User: My target is a 3H domain-containing protein from Roseburia inulinivorans: MIVQDIALLRATNKNILSTNKGYFLYNPGKGPQKPKRSFCVQHTTEQMQDELYTIVDYGGKVLDAVVEHDIYGQITVDLMLCNRMDVDEFMERIRKSKSQPLNVLTGGKHWHTVEADTEPMLQVIGEKLREKGYLQE

My starting minibinder is: SSEREQIREVLEFLLKIIEEIEEKVPSEAARQFKEYLKEALEDPDIDPADLIWAIINLAGALEELEKEAEESG

This is the structural model for those sequences.
């Protein structure tokens, strides 16, 4: 059964994933903290660039990407996208590593921690993501 | 140096997961994603973008598997 095989594999690698998640997430900066909010999003992988552009265009900094499921737990990967150039480099890196053509998988539900200078900026970002249909509520 | 090895270990874990999913829910997209993981694992300059792409697509593939299981029940 695939679920049992995945659960066993996750248990075998749990310390590696937890260490990777713990080290990247549990060492937050010690300086002044700007407002942050976690947005749950889902979209096609073709829409990923526009989703990330939306966040950075309204002053958000994308700090990570997070997925969670009972089978594999929570996986958090640090990111740092502040502007369209950062998003472009991120998207180009993904495309570089693939054989073409790739039909896009429907992207799964995932979260981004977004930092902005003010809470109203985070509110606007959420509204824009909702308008585009990316926000999961 | 050690960060790249940690990324590779996670990608290897995800590869095993997608191989199991593909056996239950075959699709061209899952096959292409599996090939992406294999190529990423051979890339000496692997970085966090590869992992983020991988985890988002894994979540999507698992959602598809769960839909197939509900439909066949």

How does it sit?

Reply: Every structure and change in binding here is computed, not measured. The binder's third helix lies across target strands around Val67, Ile75 and Val77, flanked by its other helices. Binder Asp43, Asp47 and Asp50 form salt bridges with target Arg93. Each candidate adds binder mutations to the template, the best design so far.

User: Phe13 touches target Asn13 and Tyr72, and Asp50 pairs with target Arg93. Do Phe13Trp and Asp50Glu improve affinity?

Reply: No, predicted affinity is poorer. No reliable pose emerges, so contacts cannot explain why.

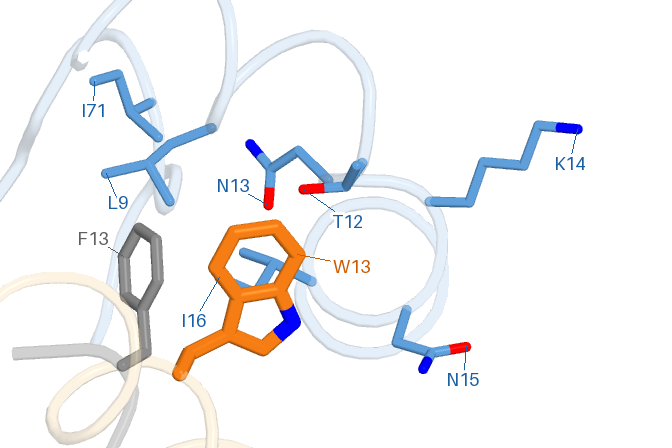
Phe13Trp near target Asn13 and Ile71, with the old side chain gray, the new orange and target residues blue. Dashes in these pictures mark polar contacts in a single prediction; a bond that most other predictions lack is treated as absent in the text.

User: Ile46 grazes target Arg93, and Glu64 has no regular partner. How would Phe13Trp fare with Ile46Asp and Glu64Thr?

Reply: Likely far worse than the template, again without a dependable pose. Bulky tryptophan is the shared suspect, but is never tried alone.

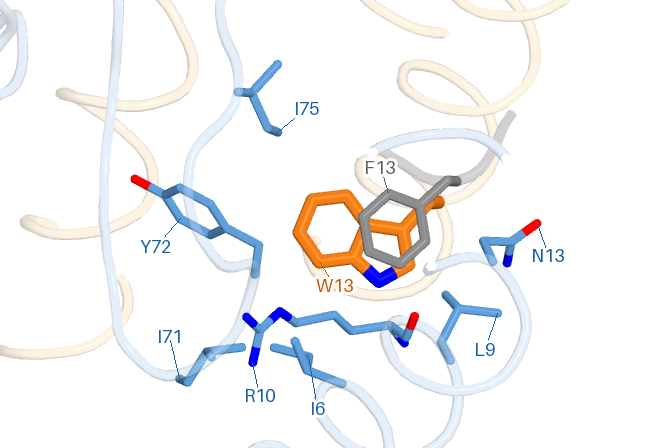
Phe13Trp, overlaid on the template's pose, near target Asn13 and Tyr72.

User: Ala29 touches target Leu105, Glu39 target Lys98 and Ser99, and Trp53 target Thr45, Met48, Ile94 and Leu102. Would Ala29Leu, Glu39Asp and Trp53His help or hurt?

Reply: Neither, by prediction. Leu29 keeps its partner, Asp39 lets go, and His53 retains only target Ile94. Binder Asp43, Asp45 and Asp50 also lose their bonds to target Arg93, so these contacts may be dispensable.

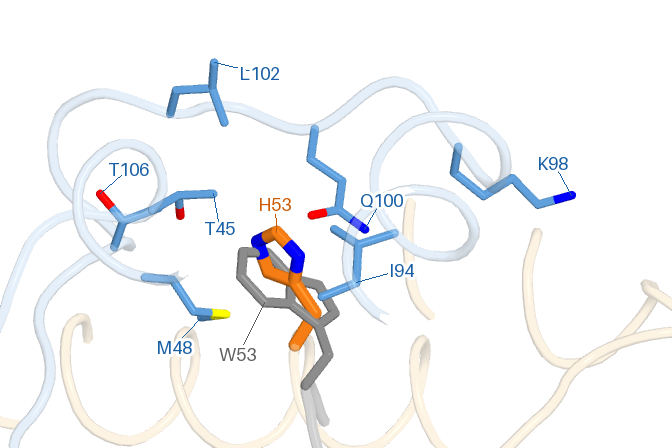
Trp53His near target Met48, Ile94 and Leu102.

User: Glu28 brushes target Asn103, and Ala49 sits against target Phe90 and Arg93. Characterise Glu28Gln and Ala49Thr together with Phe13Met.

Reply: Strongly unfavourable: predicted binding suffers, and the placement is uncertain. Branched threonine might crowd alanine's spot, though any of the mutations could be responsible.

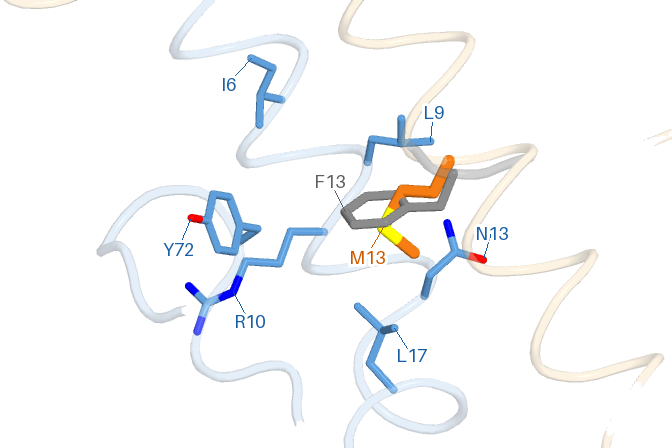
Phe13Met, overlaid on the template's pose, near target Asn13 and Tyr72.

User: Pro48 skims target Val77 and Asp78, while Ile52 contacts target Ala65, Val77, Leu79 and Phe90. Are Pro48Lys and Ile52Tyr neutral?

Reply: No, they are predicted to be beneficial, and this becomes the template. Lys48 hydrogen-bonds to target Leu79's backbone. Tyr52 reaches target Met48, His110 and His112, hydrogen-bonding to His110. A ring tipped with a hydroxyl plausibly suits this partly greasy, partly polar pocket, though the mutations share the credit.

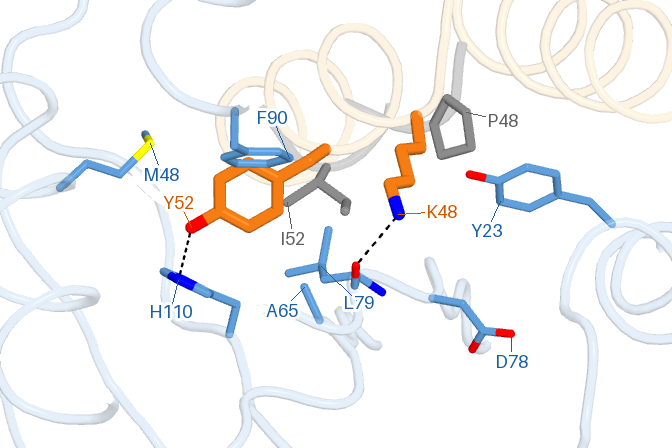
Ile52Tyr and Pro48Lys among target Met48, Leu79, Phe90 and His110.

User: Asp47 pairs with target Arg93, and Leu65 grazes target Ile2. Would ordering Asp47Glu with Leu65Ile get me a better binder?

Reply: No, an equivalent one is expected. Glu47 touches target Arg93 without the salt bridge, and Ile65 loses contact. Neither interaction seems essential.

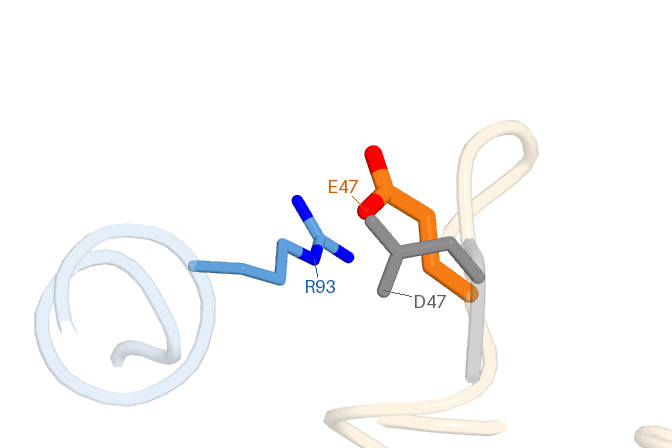
Asp47Glu beside target Arg93.

User: Ile7 has no regular partner. Ile56 touches target His110 and bonds backbone to backbone with target Gly108; Leu62 meets target His69 and Tyr72. Do Ile7Leu, Ile56Asp and Leu62Val raise affinity?

Reply: No, computed affinity is far poorer, with no trustworthy pose. Burying a charge at 56 could be costly, as could shortening Leu62.

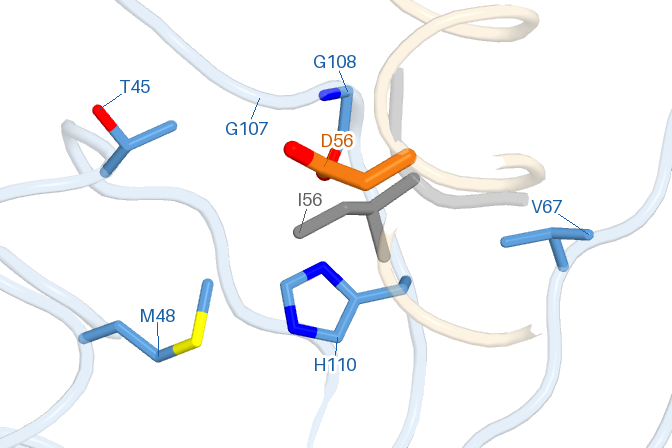
Ile56Asp, overlaid on the template's pose, near target Gly108 and His110.

User: Gln6 touches target Tyr23, while Lys67 makes no lasting contact. How would Gln6Arg and Lys67Arg fare?

Reply: Likely on par with the template. Arg6 leans on target Phe24 instead and Arg67 stays free, suggesting tolerant positions.

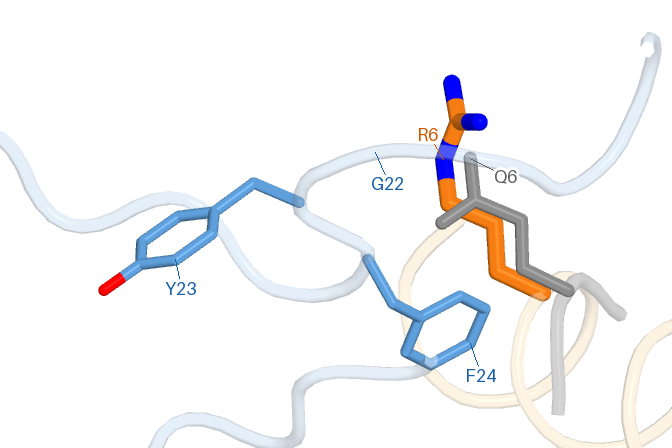
Gln6Arg near target Tyr23 and Phe24.

User: Tyr52 fills the pocket by target His110, and Trp53 spans target Met48, Ile94 and Leu102, among others. Would Tyr52Asn and Trp53Thr help or hurt?

Reply: Hurt, badly, in the prediction. No convincing pose remains; small polar replacements probably leave this hydrophobic surface unfilled.

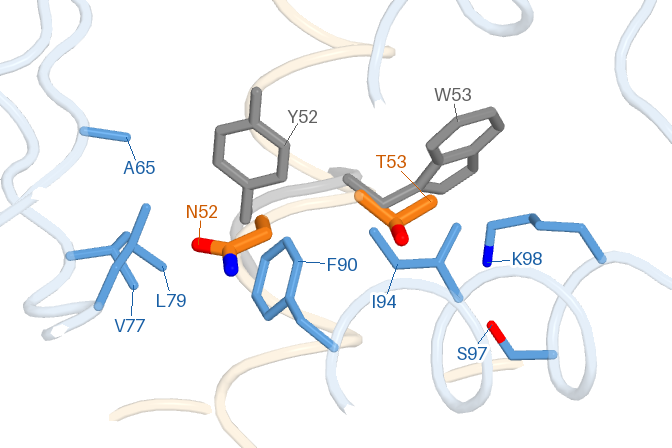
Tyr52Asn and Trp53Thr, overlaid on the template's pose, near target Phe90 and Ile94.

User: Glu20 touches target Leu9 and Ala59 target Gly108. Glu63 hydrogen-bonds to target Gln42 and the Lys109 backbone. What is the effect of Glu20Asp, Ala59Gly and Glu63Thr?

Reply: Very unfavourable for modelled binding. Asp20 only brushes target Ile2, Gly59 hardly reaches target Gly108, and Thr63 loses the hydrogen bonds. Threonine is probably too short, and glycine may loosen the helix.

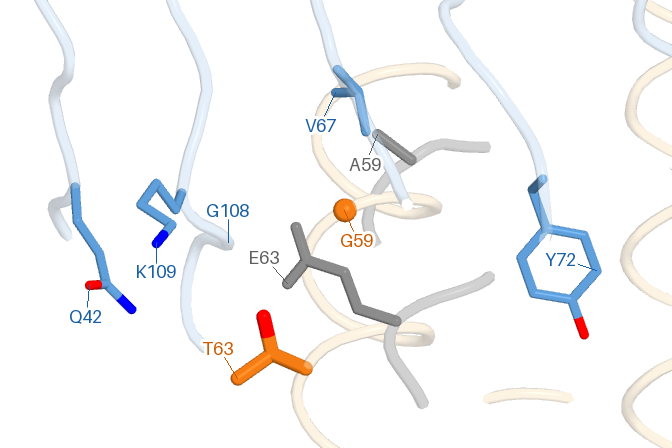
Glu63Thr and Ala59Gly near target Gln42, Gly108 and Lys109.

User: Val10 contacts target Asn20 and Ile75, and Asn57 target Leu102. Are Val10Thr and Asn57Thr neutral?

Reply: No, they are computed to be beneficial, giving a new template. Both threonines make less contact, while binder Phe13 gains target Ile75 and binder Gln32 gains target Leu102. The contacts do not clearly explain the improvement.

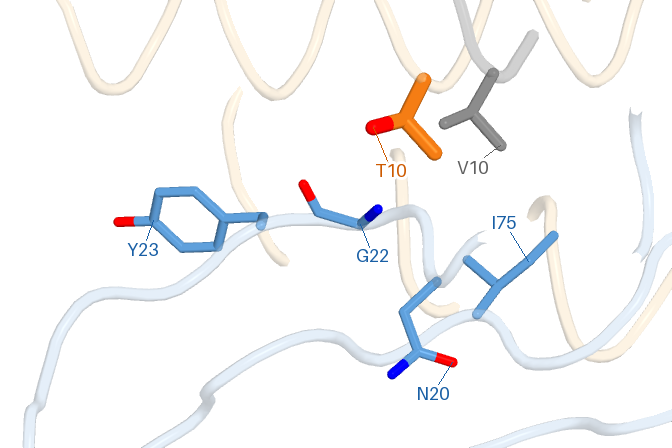
Val10Thr near target Asn20 and Ile75.

User: Gln6 and Glu20 graze target Phe24 and Leu9 respectively; Phe13 touches target Ile16, Tyr72 and Ile75. Would ordering Gln6Arg, Phe13Arg and Glu20Asp give a better binder?

Reply: No, a comparable one is predicted. Arg6 and Asp20 lose contact. Arg13 lies along target Ile75 and hydrogen-bonds to target Tyr72's backbone, perhaps compensating for the ring. Glu20Asp being tolerated here points to positions 59 and 63 for the earlier loss.

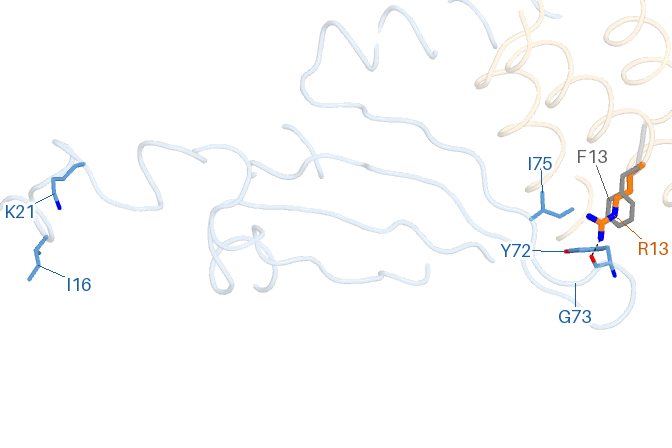
Phe13Arg near target Tyr72 and Ile75.

User: Ile7 is free, Asp45 skims target Arg93, and Gly60 skims target Thr106 through Gly108. Do Ile7Leu, Asp45Asn and Gly60Ala improve affinity?

Reply: No, predicted affinity is about equal. Leu7 reaches target Tyr23, Ala60 meets target Gly107, and Asn45 changes little. Leu7 thus seems harmless, making positions 56 and 62 likelier causes of that earlier setback.

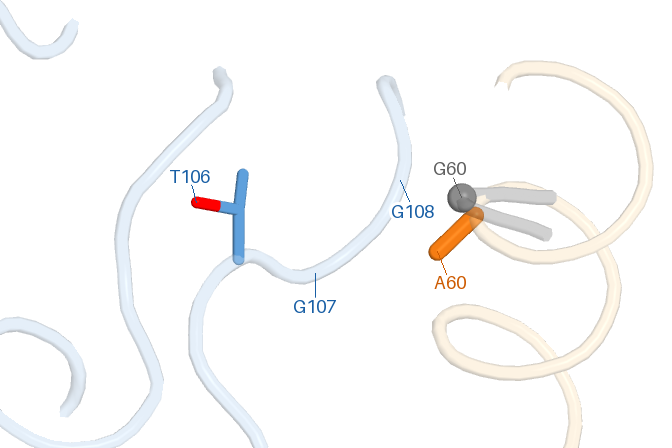
Gly60Ala beside target Thr106, Gly107 and Gly108.

User: Glu66 touches target Ile6 and hydrogen-bonds to target His69; Glu70 has no regular partner. How would Glu66Val and Glu70Lys fare?

Reply: Likely worse than the template. The pose moves, and neither new residue holds the target. Valine's side chain cannot hydrogen-bond, which may explain the loss.

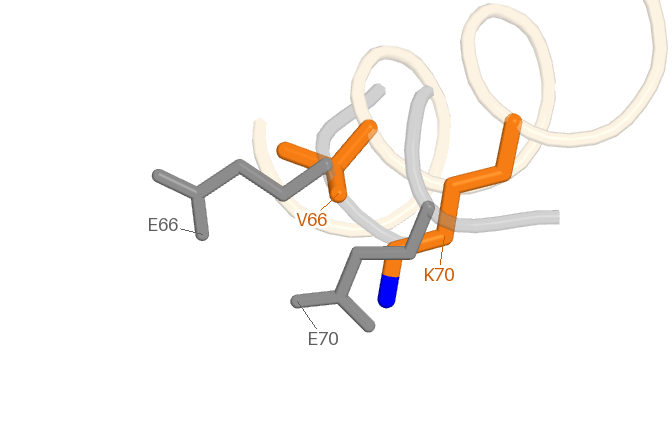
Glu66Val and Glu70Lys, with the old binder overlaid on the new pose and no target residue near enough to draw.

User: Glu3 is free, and Tyr52 still hydrogen-bonds to target His110 in its pocket. Would Glu3Leu and Tyr52Leu help or hurt?

Reply: They are predicted to hurt greatly. Leu3 stays free. Leu52 keeps target Ala65, Leu79 and Phe90 but loses Met48, His110 and His112, suggesting that tyrosine's reach and hydroxyl matter beyond simple greasiness.

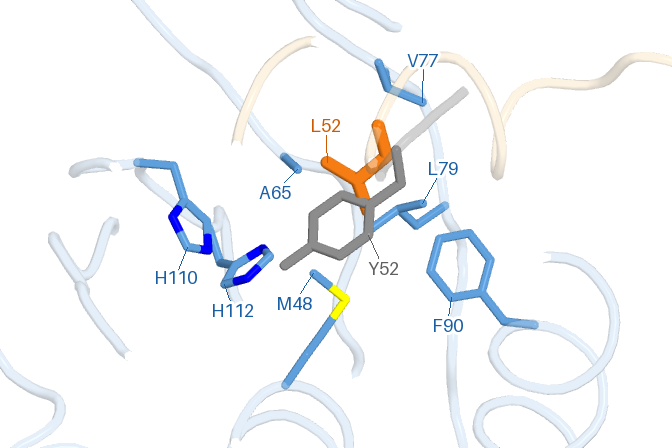
Tyr52Leu among target Met48, Phe90, His110 and His112.

User: Phe13 touches target Ile16, Tyr72 and Ile75, Trp53 now only target Pro101, and Ile55 target Val67 and Ile75. Characterise Phe13Arg, Trp53Met and Ile55Leu.

Reply: Favourable: predicted binding improves, and all are carried forward. The pose shifts, and Arg13 again bonds to target Tyr72's backbone. Met53 nestles among target Met48, Ile94, Pro101 and Thr106, while Leu55 adds target Val77. Since Arg13 appeared in a neutral candidate, better hydrophobic fit at 53 and 55 is the likelier cause, though neither is isolated.

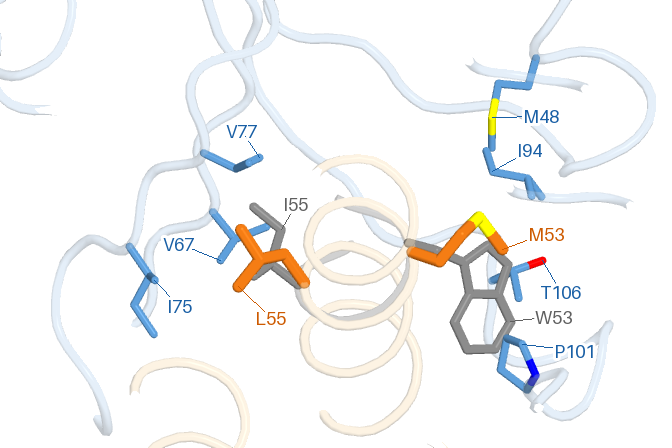
Trp53Met and Ile55Leu among target Met48, Val77, Ile94 and Pro101.

User: Which design is best overall?

Reply: That last one, carrying Val10Thr, Phe13Arg, Pro48Lys, Ile52Tyr, Trp53Met, Ile55Leu and Asn57Thr. It has a confidently modelled interface and is predicted to bind far better than the start.

Its sequence is: SSEREQIRETLERLLKIIEEIEEKVPSEAARQFKEYLKEALEDPDIDKADLYMALITLAGALEELEKEAEESG

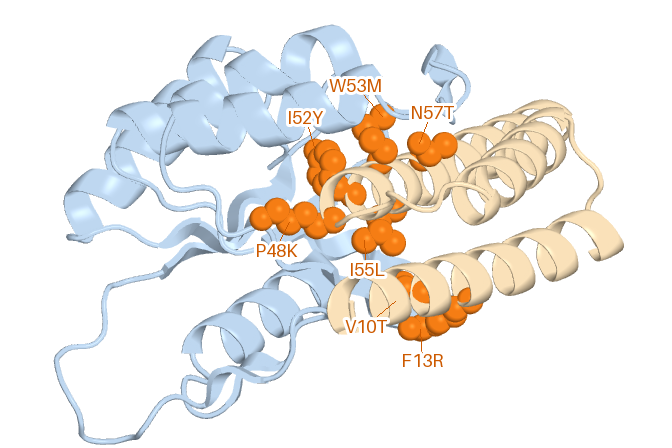
The final complex, with the target pale blue, the binder pale orange and side chains changed from the start as orange spheres.

User: What does this target want from a binder?

Reply: The predictions favor an interface carried by the third helix. Tyrosine at 52 has the best support, filling the pocket by target Phe90 and bonding to His110. Around it they favor lysine at 48, flexible methionine at 53, aliphatic residues at 55, 56 and 62, and alanine at 49 and 59. Glutamates at 63 and 66 supply hydrogen bonds to target Gln42 and His69. Position 13 accepts phenylalanine or arginine, and individual salt bridges to target Arg93 look negotiable.

They argue against shrinking Tyr52, putting a charge at 56, shortening the glutamates at 63 and 66, or placing tryptophan or methionine at 13. These mutations all came in combinations, so each warning is an inference.